The target is the ribonuclease P protein component from an Omnitrophica bacterium.

Target sequence: MTKGSFTRKEHLKKNSLIRAVFDKGTPLKAKFITVYILKRKTDTQPNRVAFIIRKRLCDKRAVLRNRFRRVLREAYRRRKHLLSGGHDLIILGATIKKDTKSPVIERELRDVFKKYCKK

Starting nanobody, numbered sequentially along the chain: QVQLVESGGGSVQAGGSLRLSCAASGYTLSDYAVGWFRQAPGKEREGVAALDGGDGSTYYADSVKGRFTVSLDNAKNTVYLQMNSLKPEDTALYYCAATPGFYPGYLNRRLYDYWGQGTQVTVSA

The two are predicted to dock like this:
């Protein structure tokens, strides 16, 4: 078992689904990221996630955007266990800096997931 | 802190026009996303139109596209909603809302931190 793995089933890919998460999901704002979480109504299948970096952060440089996306993905892999199945998520890099490392984002995800699950 | 005050509501016959204003104080709206929302009796508050104060981009609900226009006057720190070709189903309490920063989902009411008191729009047949 590859703990912390990230499989194809966990990718949120369709534009219509991504739009639905932005429009109807619960936004949870943190310092460097904002996470949108939408509970799917009738299934407990694996959570699906998209990692999105604001263009303004990267100044259109693909290498920088890909690095930030990897930072978000690594942090998510380590903390995804805190959220039960059946959700579609967007993890948006809102104010990530060049030197922001995955442990910082990991702490933000922990806090966001705990806030989301608290009733 | 940001304060938002709506005005310009009223009664109008179907086919008529109204212009709503949202005056902001405390911060410049160019640093904010600004949205117009409406709530009819017994219904949830829904997004109508929004403006990204940073680059001027606008976004509209399908039900109002081509009839409503949102705009920003930076000098007066005021956002306008021009409502043309009004229909009875546009009858609602209209709210102005703002949030710092620029996040996708401009018609998602949960994104917005600051809200005005609302102004009533009534469209008679």
């Amino acid at each position: 078992m590859t703990k912390g793995s990230f499989t194809r089933k966990e990718h949120l890919k369709k534009n219509s689904l991504i739009r639905a998460v932005f429009d109807k999901g619960t936004p949870l704002k943190a310092k460097f990221i904002t996470v949108y979480i939408l509970k799917r109504k009738t299934d407990t299948q694996p959570n699906r996630v998209a990692f999105i970096i604001r263009k303004r952060l990267c100044d259109k440089r693909a290498v920088l955007r890909n690095r930030f996306r990897r930072v978000l993905r690594e942090a998510y892999r380590r903390r995804k266990h805190l959220l039960s199945g059946g959700h579609d998520l967007i993890i948006l890099g809102a104010t990530i800096k060049k030197d922001t490392k995955s442990p910082v984002i990991e702490r933000e995800l922990r806090d966001v997931f705990k806030k989301y699950c608290k009733k | 802190q940001v304060q938002l005050v709506e005005s310009g509501g009223g009664s109008v016959q179907a086919g008529g026009s109204l212009r709503l204003s949202c005056a902001a104080s405390g911060y410049t709206l160019s640093d904010y996303a600004v949205g117009w929302f409406r709530q009819a009796p017994g219904k949830e508050r829904e997004g109508v139109a929004a403006l990204d104060g940073g680059d001027g981009s606008t976004y509209y609900a399908d039900s109002v596209k081509g009839r409503f226009t949102v705009s920003l006057d930076n000098a007066k720190n005021t956002v306008y909603l021009q409502m043309n070709s009004l229909k009875p189903e546009d009858t609602a309490l209209y709210y102005c809302a703002a949030t710092p920063g620029f996040y996708p989902g401009y018609l998602n009411r949960r994104l917005y931190d600051y809200w005005g008191q609302g102004t009533q729009v009534t469209v008679s047949a």

All structures and binding effects here come from computer prediction, not from laboratory tests.

Would V34I, G105A and L111V be predicted to mature the affinity of the starting design, our first incumbent? Binder V34 in CDR1 has no steady contact. In CDR3, G105 grazes target F22 and D23, while L111 packs against target P27 and hydrogen-bonds to K29 through its backbone. No, predicted affinity erodes sharply. The variant has no reliable pose, and the mutations share the blame.

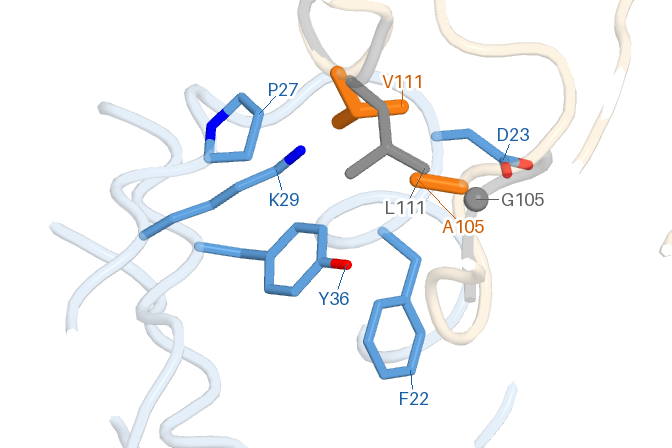
L111V and G105A overlaid on the incumbent's pose near target F22, D23 and P27, with old side chains gray, new ones orange and target residues blue. In every panel, a dashed line is a polar contact in that particular model; a bond that most other predictions lack is treated as absent in the text.

Weaker or stronger: the binder with only L111V, shortening the side chain against target P27? Weaker, by prediction, with no settled pose. Valine branches close to the backbone and may suit this spot less well than leucine.

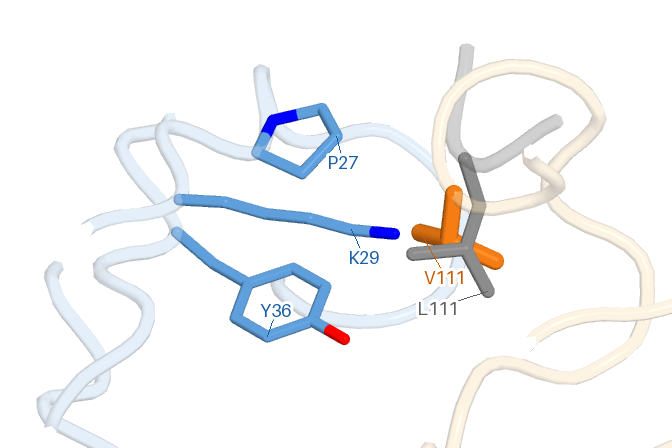
L111V with target P27, K29 and Y36.

Is binding impaired by Y103Q, which replaces a CDR3 ring lying against target K29 and T34? Yes, predicted binding is impaired, and the pose is uncertain. In this loop, glutamine alone apparently cannot replace the ring's packing.

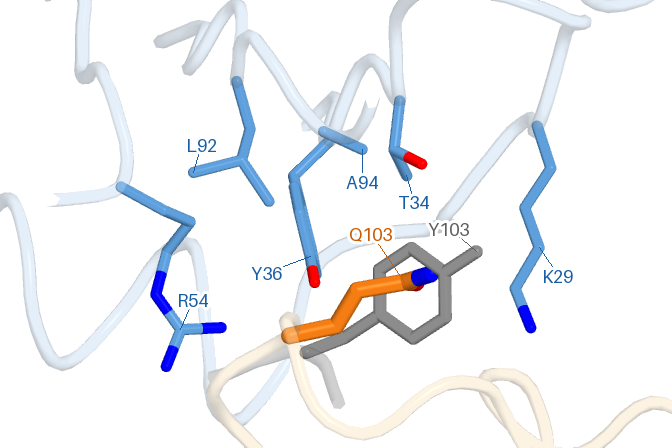
Y103Q with target K29, T34 and Y36.

True or false: together, T99V, F102P and Y103Q change predicted binding very little. In CDR3, T99 hydrogen-bonds to target K29, F102 rests on R56 with a backbone bond to R54, and Y103 covers K29 and T34. True, and the incumbent stays. Q103 hydrogen-bonds to target T34 and P102 keeps the backbone bond, but V99 only brushes K29 and binder D52 loses its salt bridge to R56. Glutamine's fit seems to depend on its neighbors.

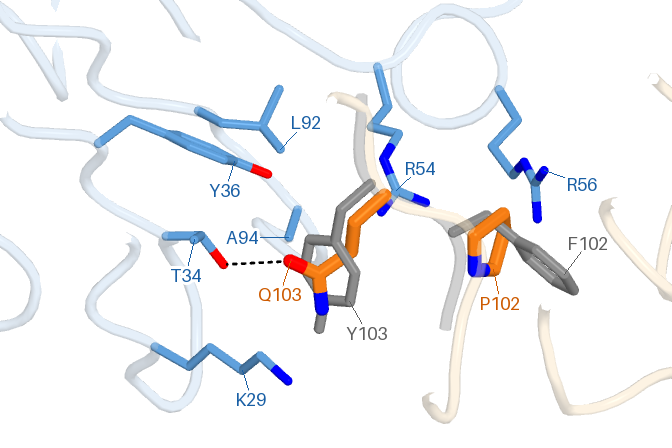
Y103Q and F102P with target T34, R54 and R56.

Would D55E, T99G and P104I count as affinity-maturing? D55 in CDR2 pairs with target R56, T99 bonds to K29, and P104 sits against F22 and L92 with a backbone bond to Y36. No, predicted affinity falls steeply, and no clear pose emerges. Isoleucine may crowd the loop, but it is not tested alone.

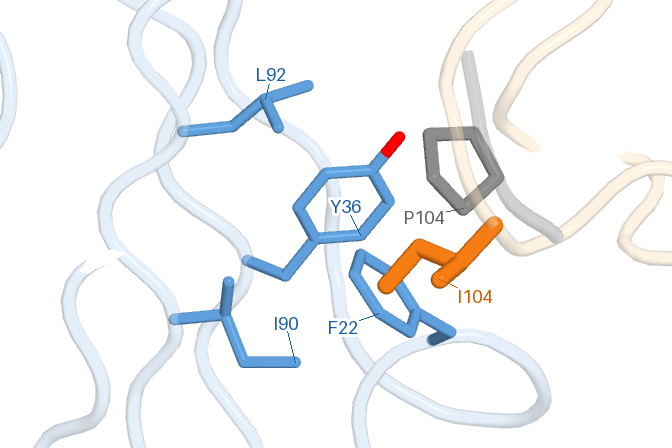
P104I overlaid on the incumbent's pose near target F22, Y36 and L92.

Weaker or stronger: the binder with D55S, Y103F and P104A? The old residues meet target R56, K29 and T34, and F22, Y36 and L92, respectively. Much weaker in the prediction, without a dependable pose. Losing a negative charge beside arginine is one plausible cost among several.

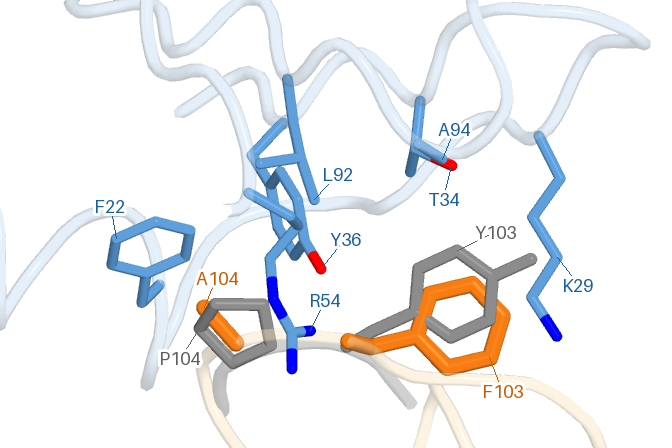
Y103F and P104A with target F22, K29, T34 and L92.

Is binding impaired by Y103T, another polar replacement for the ring on target K29 and T34? Yes, modelled binding suffers and the pose is unresolved. Threonine is probably too short to stand in for tyrosine.

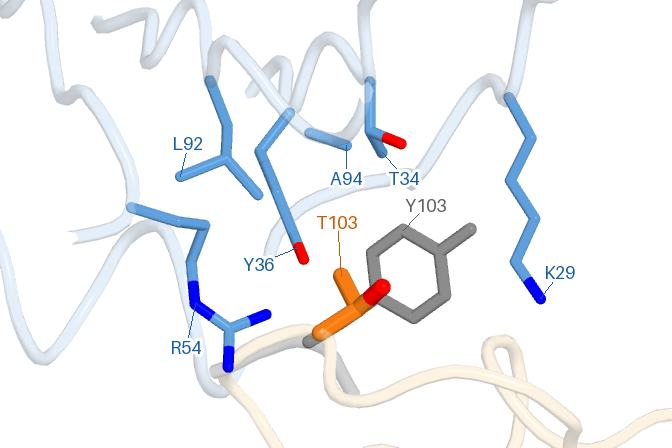
Y103T with target K29, T34 and Y36.

True or false: D52K, N108P and L111I barely alter predicted binding. D52 in CDR2 pairs with target R56, N108 in CDR3 bonds to the backbone of F22, D23 and G25, and L111 meets P27 and K29. False; it deteriorates badly, with no trustworthy pose. Lysine likely repels the arginine, and proline cannot donate asparagine's hydrogen bonds.

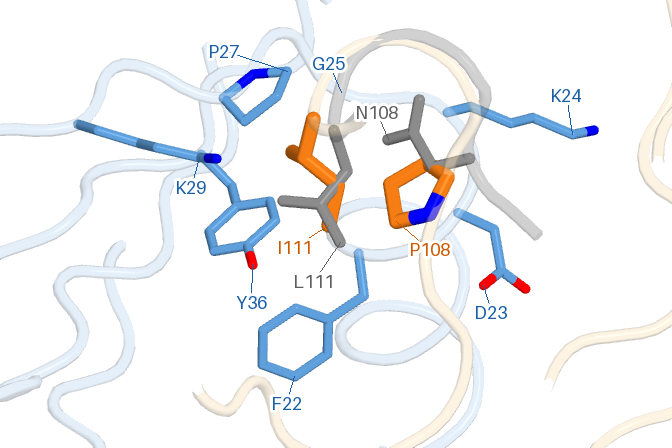
N108P and L111I overlaid on the incumbent's pose near target F22, D23, G25 and P27.

Would T99V, Y103Q and P104G mature affinity? The old residues engage target K29, K29 and T34, and F22, Y36 and L92, respectively. Yes, predicted affinity improves, and this variant becomes the incumbent. V99 hardly reaches target K29, Q103 bonds to T34 and through its backbone to R54, and G104 keeps the backbone bond to Y36. Binder L111 now packs on Y36, while F102 loses its bond to R54. Glycine's flexibility may help glutamine settle, though no mutation earns the credit alone.

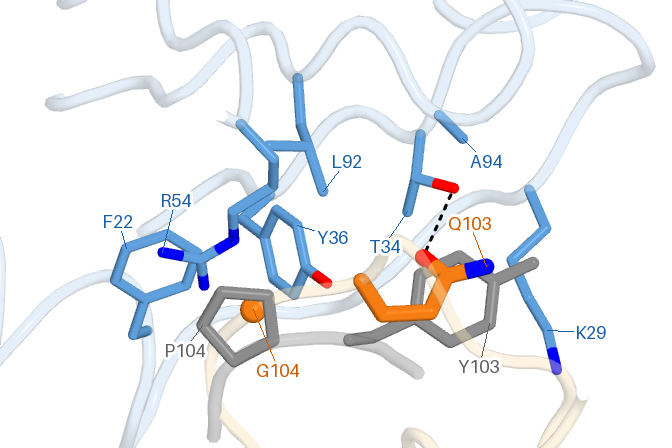
Y103Q and P104G with target T34, Y36 and R54.

Weaker or stronger: the new incumbent with D52S, L107G and L111F? D52 pairs with target R56, L107 in CDR3 skims D23, and L111 contacts K29 and Y36. Far weaker, as computed, and no firm pose is found. The missing charge, a looser loop or the bulky ring could each contribute.

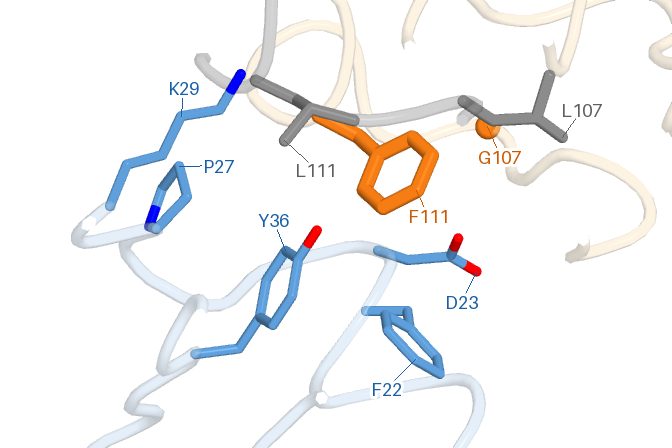
L111F and L107G with target D23, K29 and Y36.

Is binding impaired by F102E, which removes a ring packed against target R56 and A94? Not at all; predicted binding is enhanced, and the mutation is carried forward. E102 still lies against R56 and adds a salt bridge, so charge complementarity is the likely benefit. Binder L111 regains target P27, although binder K65 comes near the like-charged target R19.

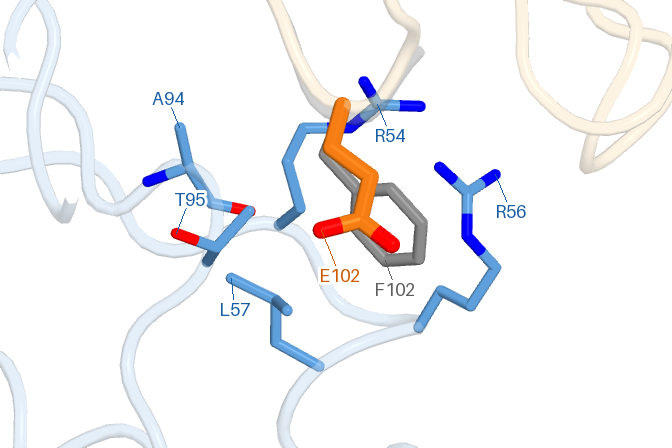
F102E with target R54, R56 and A94.

True or false: V99W, at a position just grazing target K29, has little effect on predicted binding. False; it worsens greatly, and the pose becomes unreliable. A light contact need not mean spare room, and tryptophan probably does not fit.

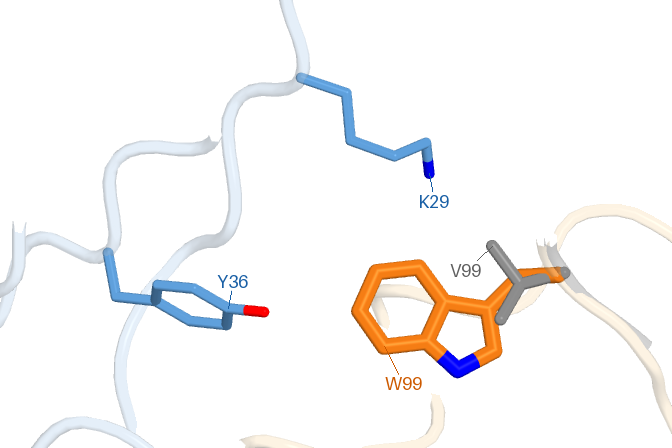
V99W overlaid on the incumbent's pose near target K29 and Y36.

Would G54A, D55E and Y106N be considered affinity-maturing? In CDR2, G54 brushes target R56 and D55 now pairs with target R54, which Y106 in CDR3 only skims. Yes, predicted affinity rises, giving a new incumbent. E55 keeps the salt bridge, packs along target R54 and K55, and bonds to the backbone of K55 and R56, probably thanks to its longer reach. N106 bonds to target Y36, while A54 touches little.

The mutations' shares are unknown, and other contacts shift too. Binder Y60 gains a backbone bond to target R19, as do G101 and E102 to R54. E102 loses its salt bridge, and Q103 and G104 lose their backbone bonds.

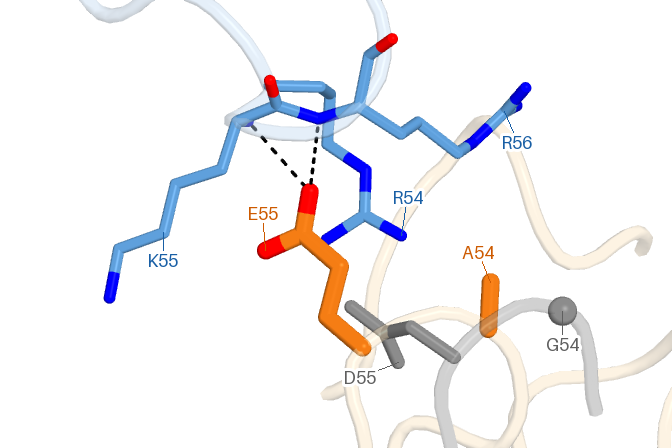
D55E and G54A with target R54, K55 and R56.

Weaker or stronger: the binder with E55D, Q103H and D113E? E55 grips target R54 through R56, Q103 meets K29 and T34, and D113 in CDR3 pairs with K29. Much weaker, by prediction. H103 and E113 preserve their contacts, but D55 scarcely reaches the target, and binder L107 loses a backbone bond to target D23. The shorter acid is the leading suspect.

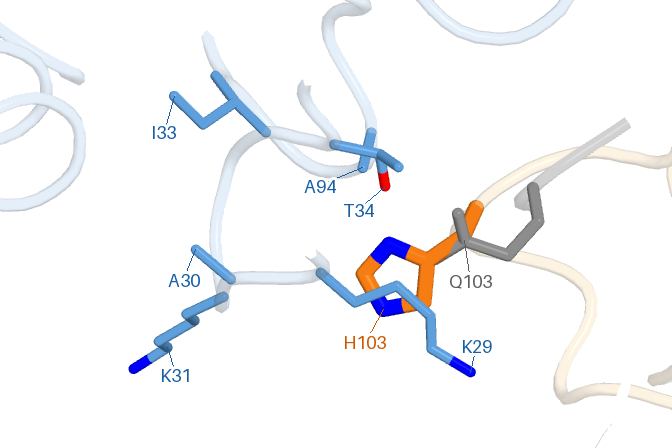
Q103H with target K29, T34 and A94.

Is binding impaired by D52A, R110L and D113E? D52 now pairs with target R54, R110 in CDR3 bonds to T26 and rests on P27, and D113 pairs with K29. Yes, predicted binding is severely impaired, with no convincing pose. Alanine and leucine cannot supply the polar contacts they replace, which may explain it.

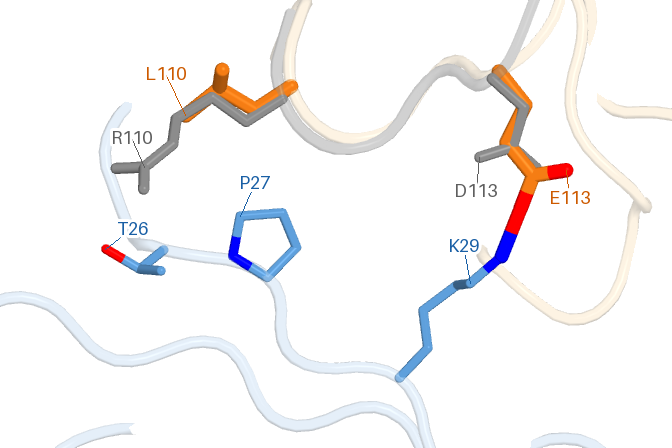
R110L and D113E with target T26, P27 and K29.

True or false: restoring starting residues through E55D, E102F and Q103Y hardly changes predicted binding. E55 holds target R54 through R56, E102 contacts R54, A94 and T95, and Q103 meets K29 and T34. False; it drops markedly. D55 keeps only the salt bridge, F102 moves onto target T34, Y36 and L92, and Y103 onto R54. Binder N106 and L107 lose their hydrogen bonds, suggesting that the rings reseat the loop.

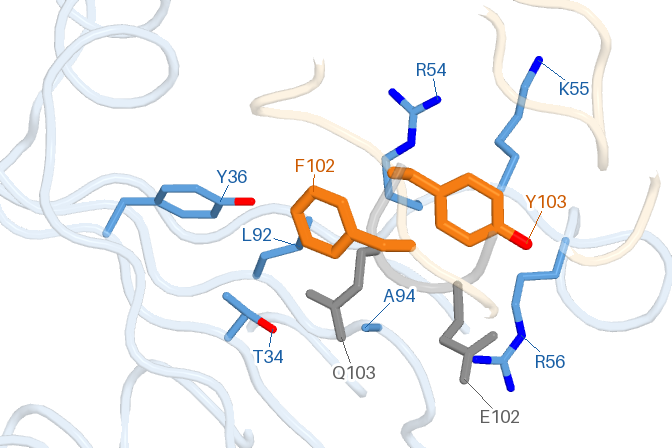
Q103Y and E102F with target T34, Y36, R54 and L92.

Would E55D, L107E and L111I mature affinity? E55 spans target R54 through R56, while L107 and L111 make backbone bonds to D23 and K29. No, predicted affinity erodes heavily, leaving no credible pose. Besides the shortened acid, a glutamate near target D23 could bring repulsion.

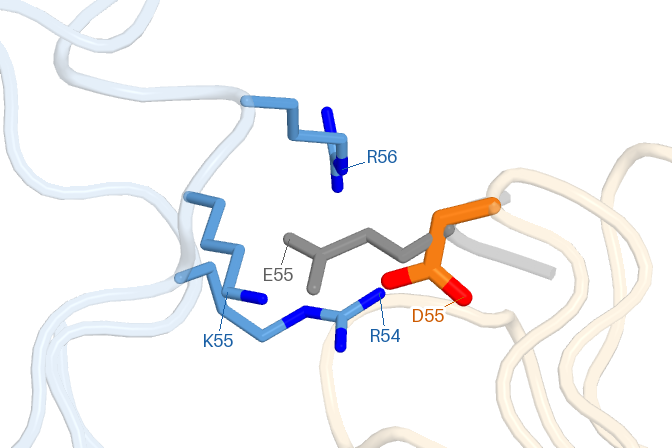
E55D overlaid on the incumbent's pose near target R54, K55 and R56.

Weaker or stronger: the binder with G101D, at a CDR3 glycine whose backbone bonds to target R54? Far weaker, as modelled. D101 keeps that bond and adds salt bridges to target R54 and R56, but binder E55 stops packing on R54 and K55. The contacts do not fully explain the loss; the acids may compete, or the loop may need glycine.

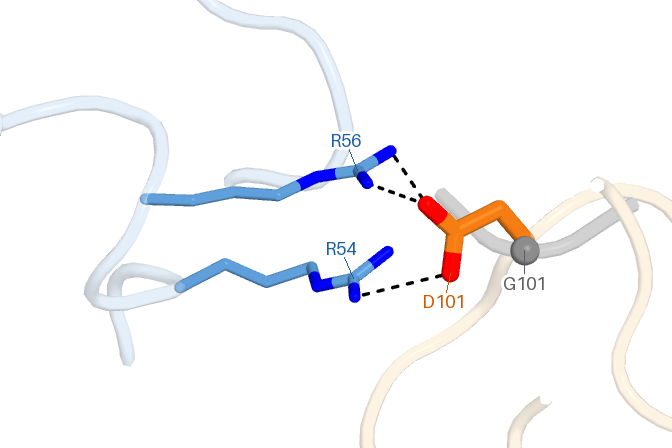
G101D with target R54 and R56.

The best design is the last incumbent, carrying G54A, D55E, T99V, F102E, Y103Q, P104G and Y106N. Its interface is predicted with confidence, and its computed binding is far better than the starting design's.

Final sequence: QVQLVESGGGSVQAGGSLRLSCAASGYTLSDYAVGWFRQAPGKEREGVAALDGAEGSTYYADSVKGRFTVSLDNAKNTVYLQMNSLKPEDTALYYCAAVPGEQGGNLNRRLYDYWGQGTQVTVSA

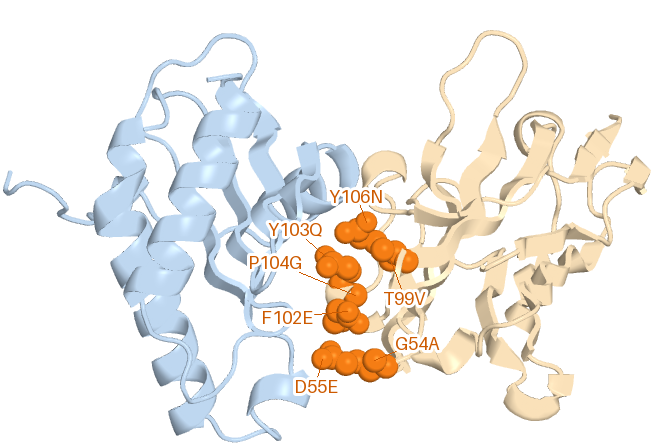
The final complex, with the target pale blue, the binder pale orange and side chains that differ from the start as orange spheres.

For this target, the predictions favor well-placed acids against the basic stretch from R54 to R56: aspartate at binder position 52, the longer glutamate at 55, and glutamate over phenylalanine at 102. Along the target's strands, they favor Q103 bonding to T34, N106 to Y36 and D113 pairing with K29, in a loop that also carries V99 and G104. Around target F22 through K29, they favor keeping the hydrogen bonds of binder N108 and R110, and leucine at 107 and 111, although several of these positions are tested only in combination.

The predictions disfavor tryptophan at 99, aspartate at 101 and valine at 111, as well as combinations that remove the acid at 52 or shorten E55. Extra salt bridges are not enough by themselves, and a mutation such as Y103Q is best judged together with its neighbors.